We begin with a nanobody of 120 residues, set against the bacterial FMN reductase (NADH) NtaB so that all three CDRs and part of its framework meet the enzyme. The structures here are computed, and every statement about binding is a prediction drawn from a modeled interface, not a measurement.

Here is the target: MDEKAKKTALRMIPYGLYVLTSRSSEGAAAATVNWVTQASFEPPLVVVAVKTDSRIYGVLRSSGAFALNFLGKDQGEVAYAFFKPVESDERQIGGHEYDVGTTGSPILRAAPAFVECRVTDVVERGDHAVVVGEVVEAGVRREPEGRPDEAILWLKDLGPKIFYGG

And here is the starting nanobody: EVQLLESGGGEVQPGGSLRLSCAASGFIEDPDPLSWYRQAPGKQREWVSVILEDGKKFYAESVKGRFTISRDNAKNTLYLQMSSLRAEDTAVYYCAKIDDEDDFDFPDYWGQGTLVTVKP

The predicted pose of the binder on its target:
Amino acid sequence: MDEKAKKTALRMIPYGLYVLTSRSSEGAAAATVNWVTQASFEPPLVVVAVKTDSRIYGVLRSSGAFALNFLGKDQGEVAYAFFKPVESDERQIGGHEYDVGTTGSPILRAAPAFVECRVTDVVERGDHAVVVGEVVEAGVRREPEGRPDEAILWLKDLGPKIFYGG
Amino acid sequence: EVQLLESGGGEVQPGGSLRLSCAASGFIEDPDPLSWYRQAPGKQREWVSVILEDGKKFYAESVKGRFTISRDNAKNTLYLQMSSLRAEDTAVYYCAKIDDEDDFDFPDYWGQGTLVTVKP
């Protein structure tokens, strides 16, 4: 397989940026992720790929629940805050305040919108596990202007050299 | 090969200032995003600041208003001007770079770090 062609083709997949959060008895964790899609209307399913050697993966597997925190166009700083593991306590994760969601998952107060999910399936085949979550809660704190998918932060909004798989 | 070398660390009293530098080599194209991270004893490495290709600057909440990131492209040098320093700023500070050749590790390149100690 032509490695340069593979790299170019896979980089043609467009991504938003999201903060994945979860909490278990061991504490809260968060990570910026981009390999995210909706996969069903009924039941409402989302899919997220999560690095198997990450703290967020361990917490998510233990709790069986997570939240996806959507980011507005001007929230690149929030995305950067969670590219690497962060410290958390009962009030903040990575310096950002959060509410405790219905699933126990942290909901970042800075996020204009979120969904909370219960894990239904996990496929471990590579360096990221494919996590399927059923949406059990959703909220919009700030209504998007225009198309919702135009109002969110995209990976490409961080610059022409930013490529990420988290 | 990209190489990053931090300098300018040292001891300072609370409320003091320091300027960190990161000499970068191996750059052959337009400016890449360059960032600062820090690791306090017993804690995870945390993001501090980034300067993007277009000059946009982001800061972690804990340092906003006190730290300023900048870059001199002619010298291939990244700077972090730190002011109003506090005991919680004590850490080893690392500069880091993203390379568009590797999507898996982010950031891809790290310096060896420079120690900043804010006296209690």

Numbering runs sequentially along each chain, not by an antibody scheme. The binder's Trp47, Val50, Leu52 and Phe58 gather around Tyr80, on a target helix. CDR1 meets a target loop at Lys161 and Ile162. CDR3 follows that loop to Gly165 and offers acidic side chains to the target's Lys7 and Arg11. This design is our first baseline, meaning the best design so far, from which each variant is made.

The first replacement is Asp30 to Gly, in CDR1, and predicted affinity is essentially unchanged. Both residues only graze the target's Lys161, so there seems to be little to lose here. Although the binder's Glu29 picks up a backbone hydrogen bond to that lysine, we keep the baseline.

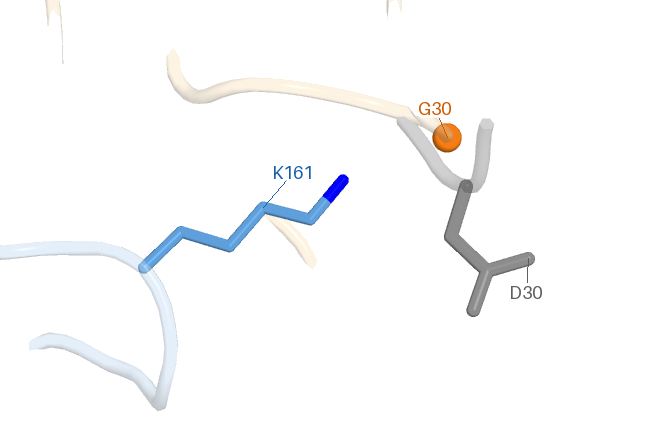
Asp30 to Gly near target Lys161, with the old side chain in gray, the new residue in orange and the target in blue. Throughout, dashed lines are the polar contacts of just the one model drawn; the discussion ignores those that don't recur across predictions.

Two residues along, Asp32 to Lys leaves predicted affinity about where it was. The aspartate forms a salt bridge with the target's Lys161, which the new lysine hardly reaches. A tolerated charge reversal suggests that this particular bridge contributes little. Asp32 stays.

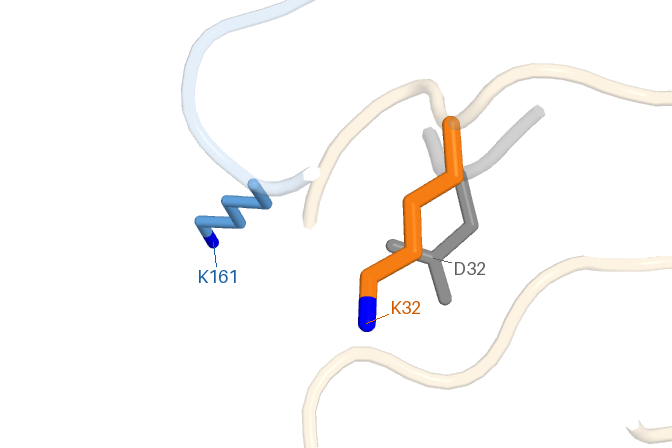
Asp32 to Lys, shown with target Lys161.

In CDR2 we take Val50 to Leu. Predicted affinity decreases sharply. Valine rests against the target's Tyr80, whereas the leucine variant cannot be placed on the target reliably. Perhaps the longer side chain crowds a snug spot, but we have no trustworthy contacts to confirm that. We keep valine.

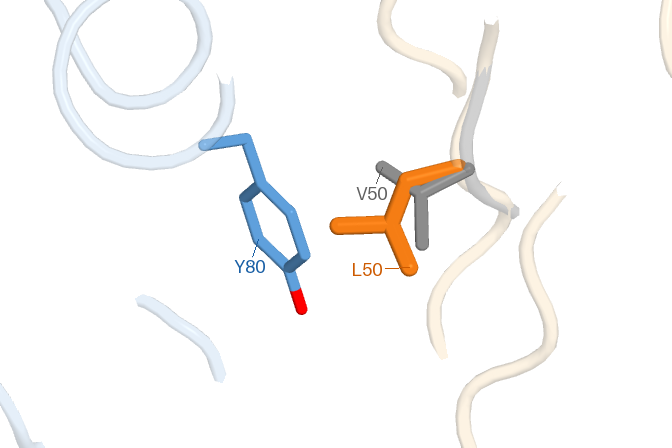
Val50 to Leu, laid onto the baseline pose beside target Tyr80.

Also in CDR2 comes Tyr59 to Asn, with no real change in predicted affinity. A backbone hydrogen bond to the target's Glu77 gives way to a marginal contact, so that bond looks dispensable. The baseline stands.

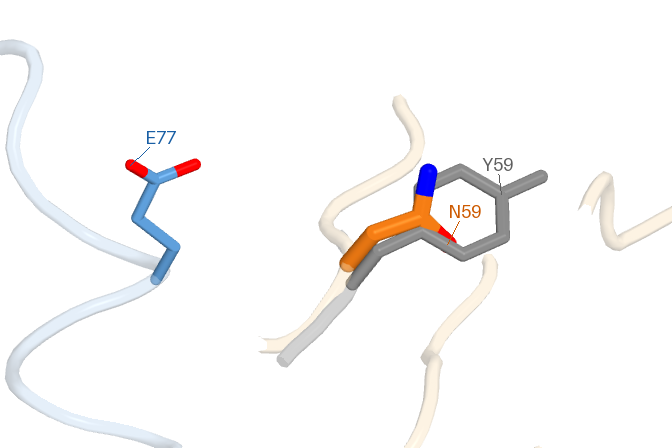
Tyr59 to Asn, next to target Glu77.

Moving to CDR3, we take Phe104 to Tyr, and predicted affinity increases. Phenylalanine lies against the target's Lys51, Asp127 and His128, while tyrosine in this model only brushes the first two. A hydroxyl may suit such polar surroundings, but the contacts do not explain the gain. This variant becomes the baseline.

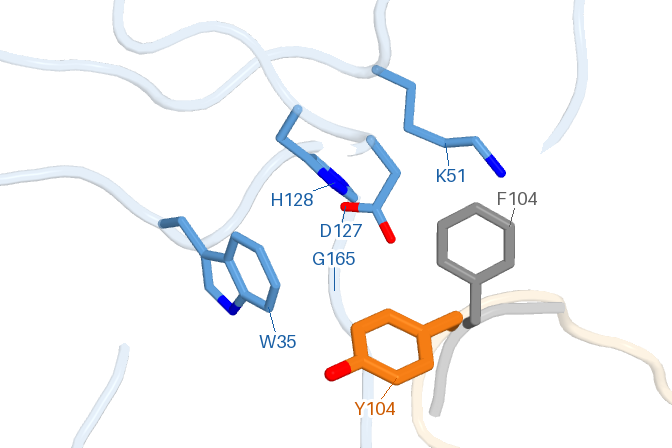
Phe104 to Tyr among target Trp35, Lys51, Asp127, His128 and Gly165.

With Glu101 to Asp, in the same loop, predicted affinity holds steady. The shorter acid keeps the salt bridge to the target's Lys7, though a backbone hydrogen bond to it disappears. Either length apparently serves, and Glu101 remains.

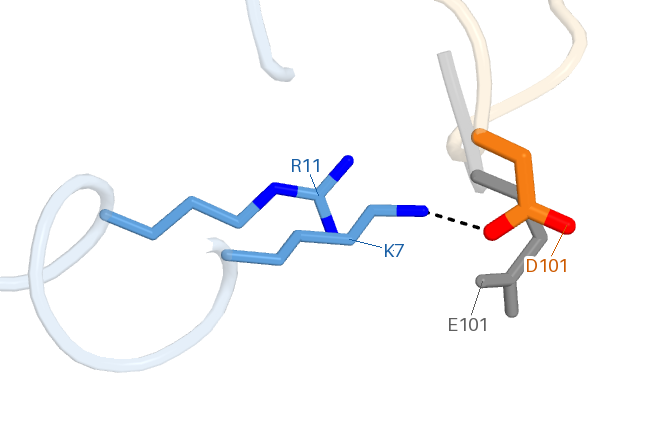
Glu101 to Asp, with target Lys7 and Arg11.

Next is Asp103 to Gly, again in CDR3. Predicted affinity is lower. The aspartate pairs with the target's Arg11, leans on Phe163 and shares a backbone-to-backbone hydrogen bond with Gly165. Glycine loses the salt bridge and merely skims that target loop. Its flexibility may also loosen the backbone pairing. We retain Asp103.

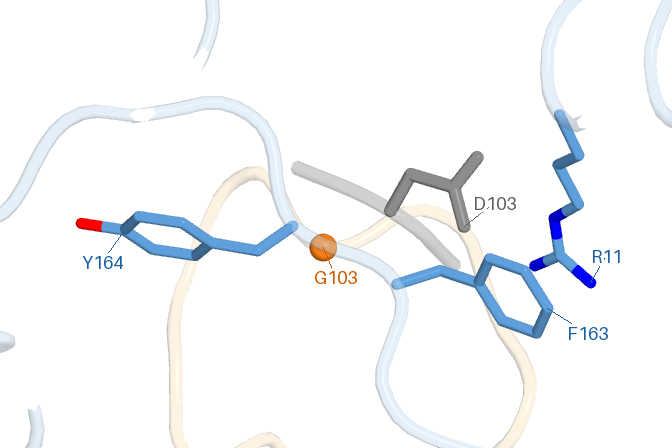
Asp103 to Gly, facing target Arg11, Phe163 and Tyr164.

Back in CDR2, Val50 to Tyr gives a far lower predicted affinity. Where valine sat against the target's Tyr80, we now have a bulky ring and no dependable model of the complex. As with leucine, lack of room is a plausible cause, and the variant is dropped.

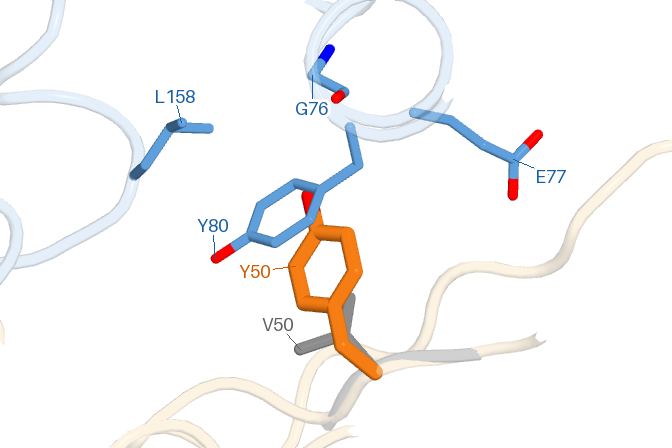
Val50 to Tyr, overlaid on the baseline pose with target Gly76, Glu77, Tyr80 and Leu158.

Now consider Phe58 to His, also in CDR2. Predicted affinity decreases steeply. Phenylalanine covers Gly76, Glu77 and Tyr80 on the target helix. Histidine keeps the first two but lets go of Tyr80, and the binder's Tyr59 loses its hydrogen bond to Glu77. That bond seemed expendable earlier, so the likelier problem is a polar ring where the target prefers nonpolar packing. The baseline is unchanged.

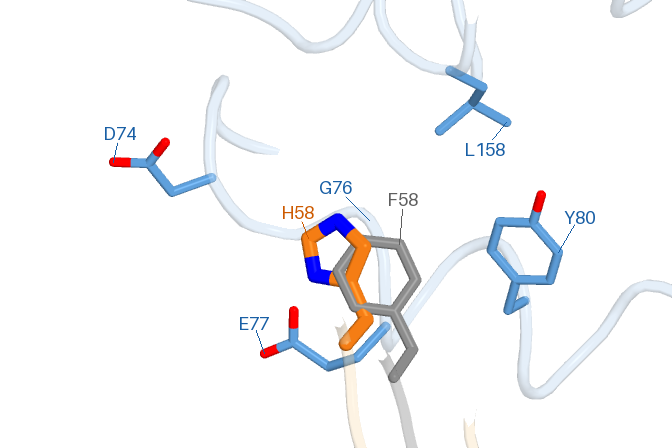
Phe58 to His, with target Asp74, Gly76, Glu77, Tyr80 and Leu158.

In CDR1 we change Pro31 to Asp, and predicted affinity is higher. Proline scarcely meets the target's Lys161, but aspartate forms a salt bridge with it, and the binder's Asp100 also settles against that lysine. The added charge pairing probably helps, though removing proline could also let the loop adjust. Asp31 joins Tyr104 in the baseline.

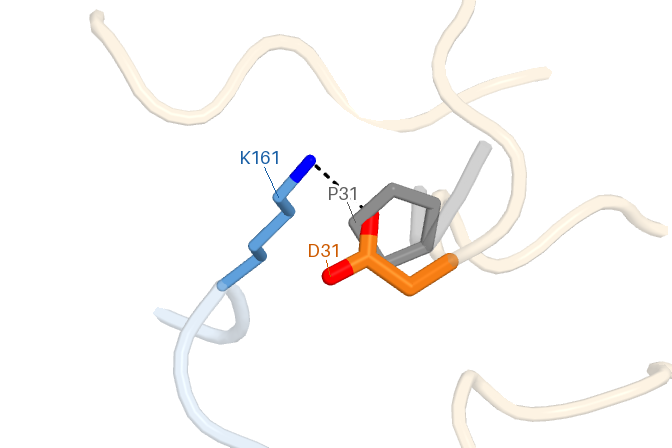
Pro31 to Asp, beside target Lys161.

The next variant combines Phe58 to Leu in CDR2 with Asp100 to Glu in CDR3. Predicted affinity increases. Leucine preserves the packing on the target's Gly76, Glu77 and Tyr80, so an aromatic ring appears unnecessary. Glutamate preserves the backbone hydrogen bond to the target's Arg11 and the contact with Lys161. In the binder's framework, Gln44 gains a hold on target Glu87 and Trp47 on Glu77, while some other contacts lapse. We cannot divide the credit between the replacements, and both go forward.

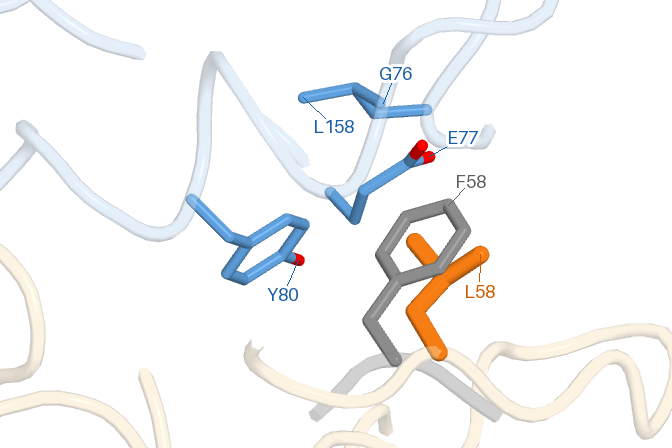
Phe58 to Leu, with target Gly76, Glu77, Tyr80 and Leu158.

Returning to CDR1, Asp32 to Tyr leaves predicted affinity much the same. Tyrosine lies against the target's Lys161 in place of the salt bridge. The binder's Glu29 also loses its bridge to that lysine, while Glu100 gains one, which suggests that nearby acids can cover for each other. We stay with Asp32.

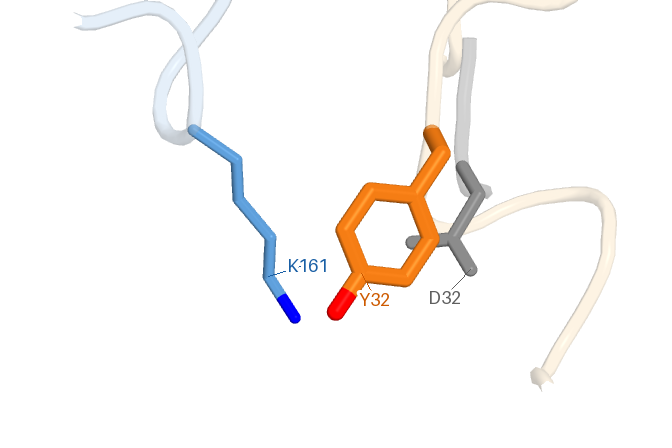
Asp32 to Tyr, alongside target Lys161.

Then we pair Pro33 to Val in CDR1 with Leu58 to Asp in CDR2. Predicted affinity is much lower. In the baseline, proline touches the target's Ile162 and leucine lies on the Tyr80 helix, but the variant finds no convincing placement. An acid beside the target's Glu77 could bring repulsion as well as poorer packing, although either replacement might be responsible. Neither is kept.

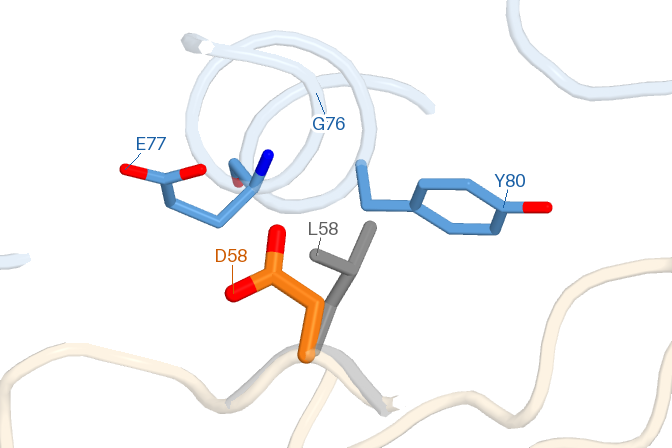
Leu58 to Asp, superimposed on the baseline pose near target Gly76, Glu77 and Tyr80.

Val50 to Tyr comes up again, now on the updated baseline, and predicted affinity decreases drastically. Once more, valine's contact with the target's Tyr80 is traded for a complex too uncertain to interpret. The intervening replacements have apparently made no room for a ring, so valine stays.

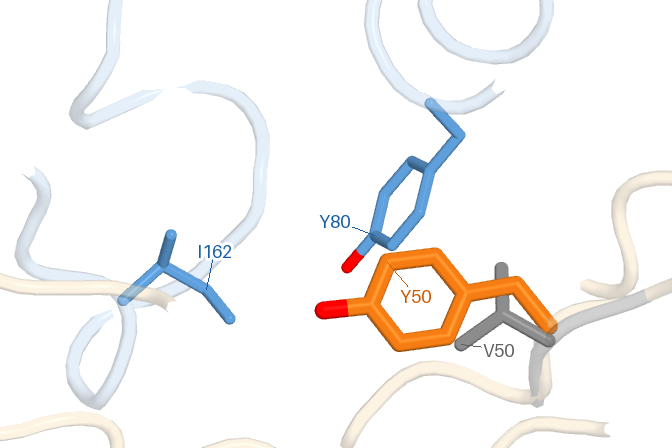
Val50 to Tyr, laid onto the baseline pose with target Tyr80 and Ile162.

For Asp103 to Ala, in CDR3, predicted affinity decreases. The salt bridge to the target's Arg11 and the backbone bond to Gly165 are lost, and contact with Phe163 and Tyr164 becomes faint. Alanine is less flexible than glycine yet fares similarly, which points to the missing carboxylate as the shared cause. Asp103 is retained.

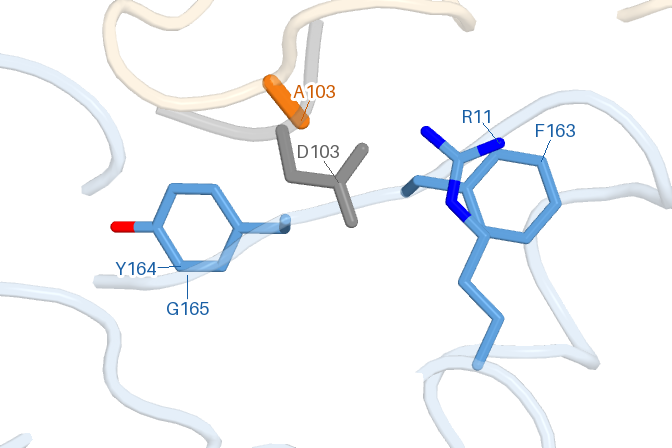
Asp103 to Ala, with target Arg11, Phe163, Tyr164 and Gly165.

We also revisit Glu101 to Asp, and predicted affinity shows no appreciable shift. This time both the salt bridge and the backbone hydrogen bond to the target's Lys7 survive. The two acids look interchangeable here, and the baseline keeps glutamate.

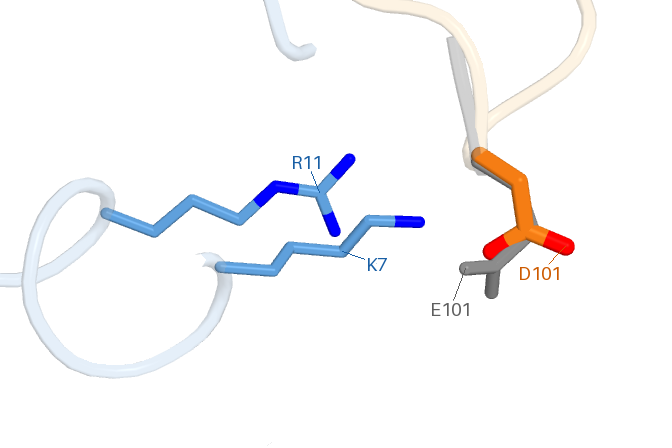
Glu101 to Asp, near target Lys7 and Arg11.

Now take Pro33 to Tyr in CDR1 together with Val50 to Met in CDR2. Predicted affinity is far lower. Tyrosine extends proline's contact with the target's Ile162 to Gly159 and Lys161, and methionine still meets Tyr80. Elsewhere, though, binder Leu58 leaves target Gly76, binder Ile98 leaves Ile162, and binder Asp103 leaves Tyr164. The larger side chains may be propping the surfaces apart, but we cannot blame either alone. Both are discarded.

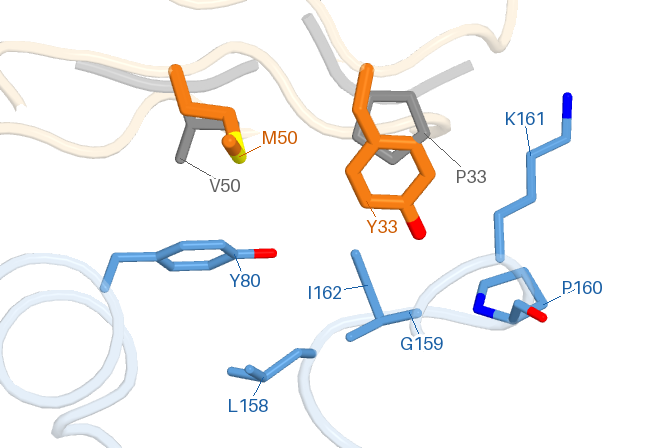
Pro33 to Tyr and Val50 to Met, with target Tyr80 and the stretch from Leu158 to Ile162.

The best design overall therefore carries Pro31 to Asp, Phe58 to Leu, Asp100 to Glu and Phe104 to Tyr. Its predicted affinity is far higher than that of the starting nanobody, and its interface is modeled with confidence.

Its sequence is: EVQLLESGGGEVQPGGSLRLSCAASGFIEDDDPLSWYRQAPGKQREWVSVILEDGKKLYAESVKGRFTISRDNAKNTLYLQMSSLRAEDTAVYYCAKIDEEDDYDFPDYWGQGTLVTVKP

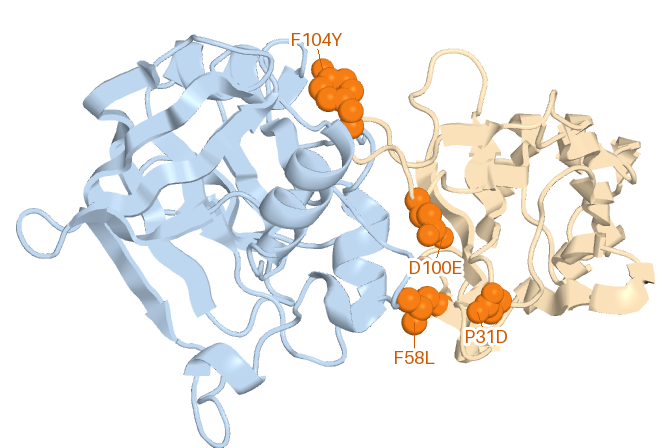
The whole final complex, with the target in pale blue, the binder in pale orange and the side chains that differ from the start as orange spheres.

So what does NtaB want from a binder? Around its Tyr80, the predictions favor closely fitted nonpolar side chains: the binder's Trp47 and Leu52, a compact valine at 50, and leucine or phenylalanine at 58. They disfavor histidine at 58, and every variant with a larger residue at 50 has much lower predicted affinity. Pro33 is prudent to keep against the target's Ile162, and aspartate at 58 prudent to avoid, though that evidence comes only from paired replacements.

Toward the target's basic residues, the predictions favor acids. The binder's Asp103 is the one to protect, since it links target Arg11 with the loop from Phe163 to Gly165, and neither glycine nor alanine substitutes for it. Either acid at binder position 101 suits target Lys7. Near target Lys161, aspartate is favored at binder position 31 and glutamate is accommodated at 100, while 30 and 32 tolerate change. Beside the target's polar Lys51 and Asp127, the predictions prefer tyrosine to phenylalanine at binder position 104.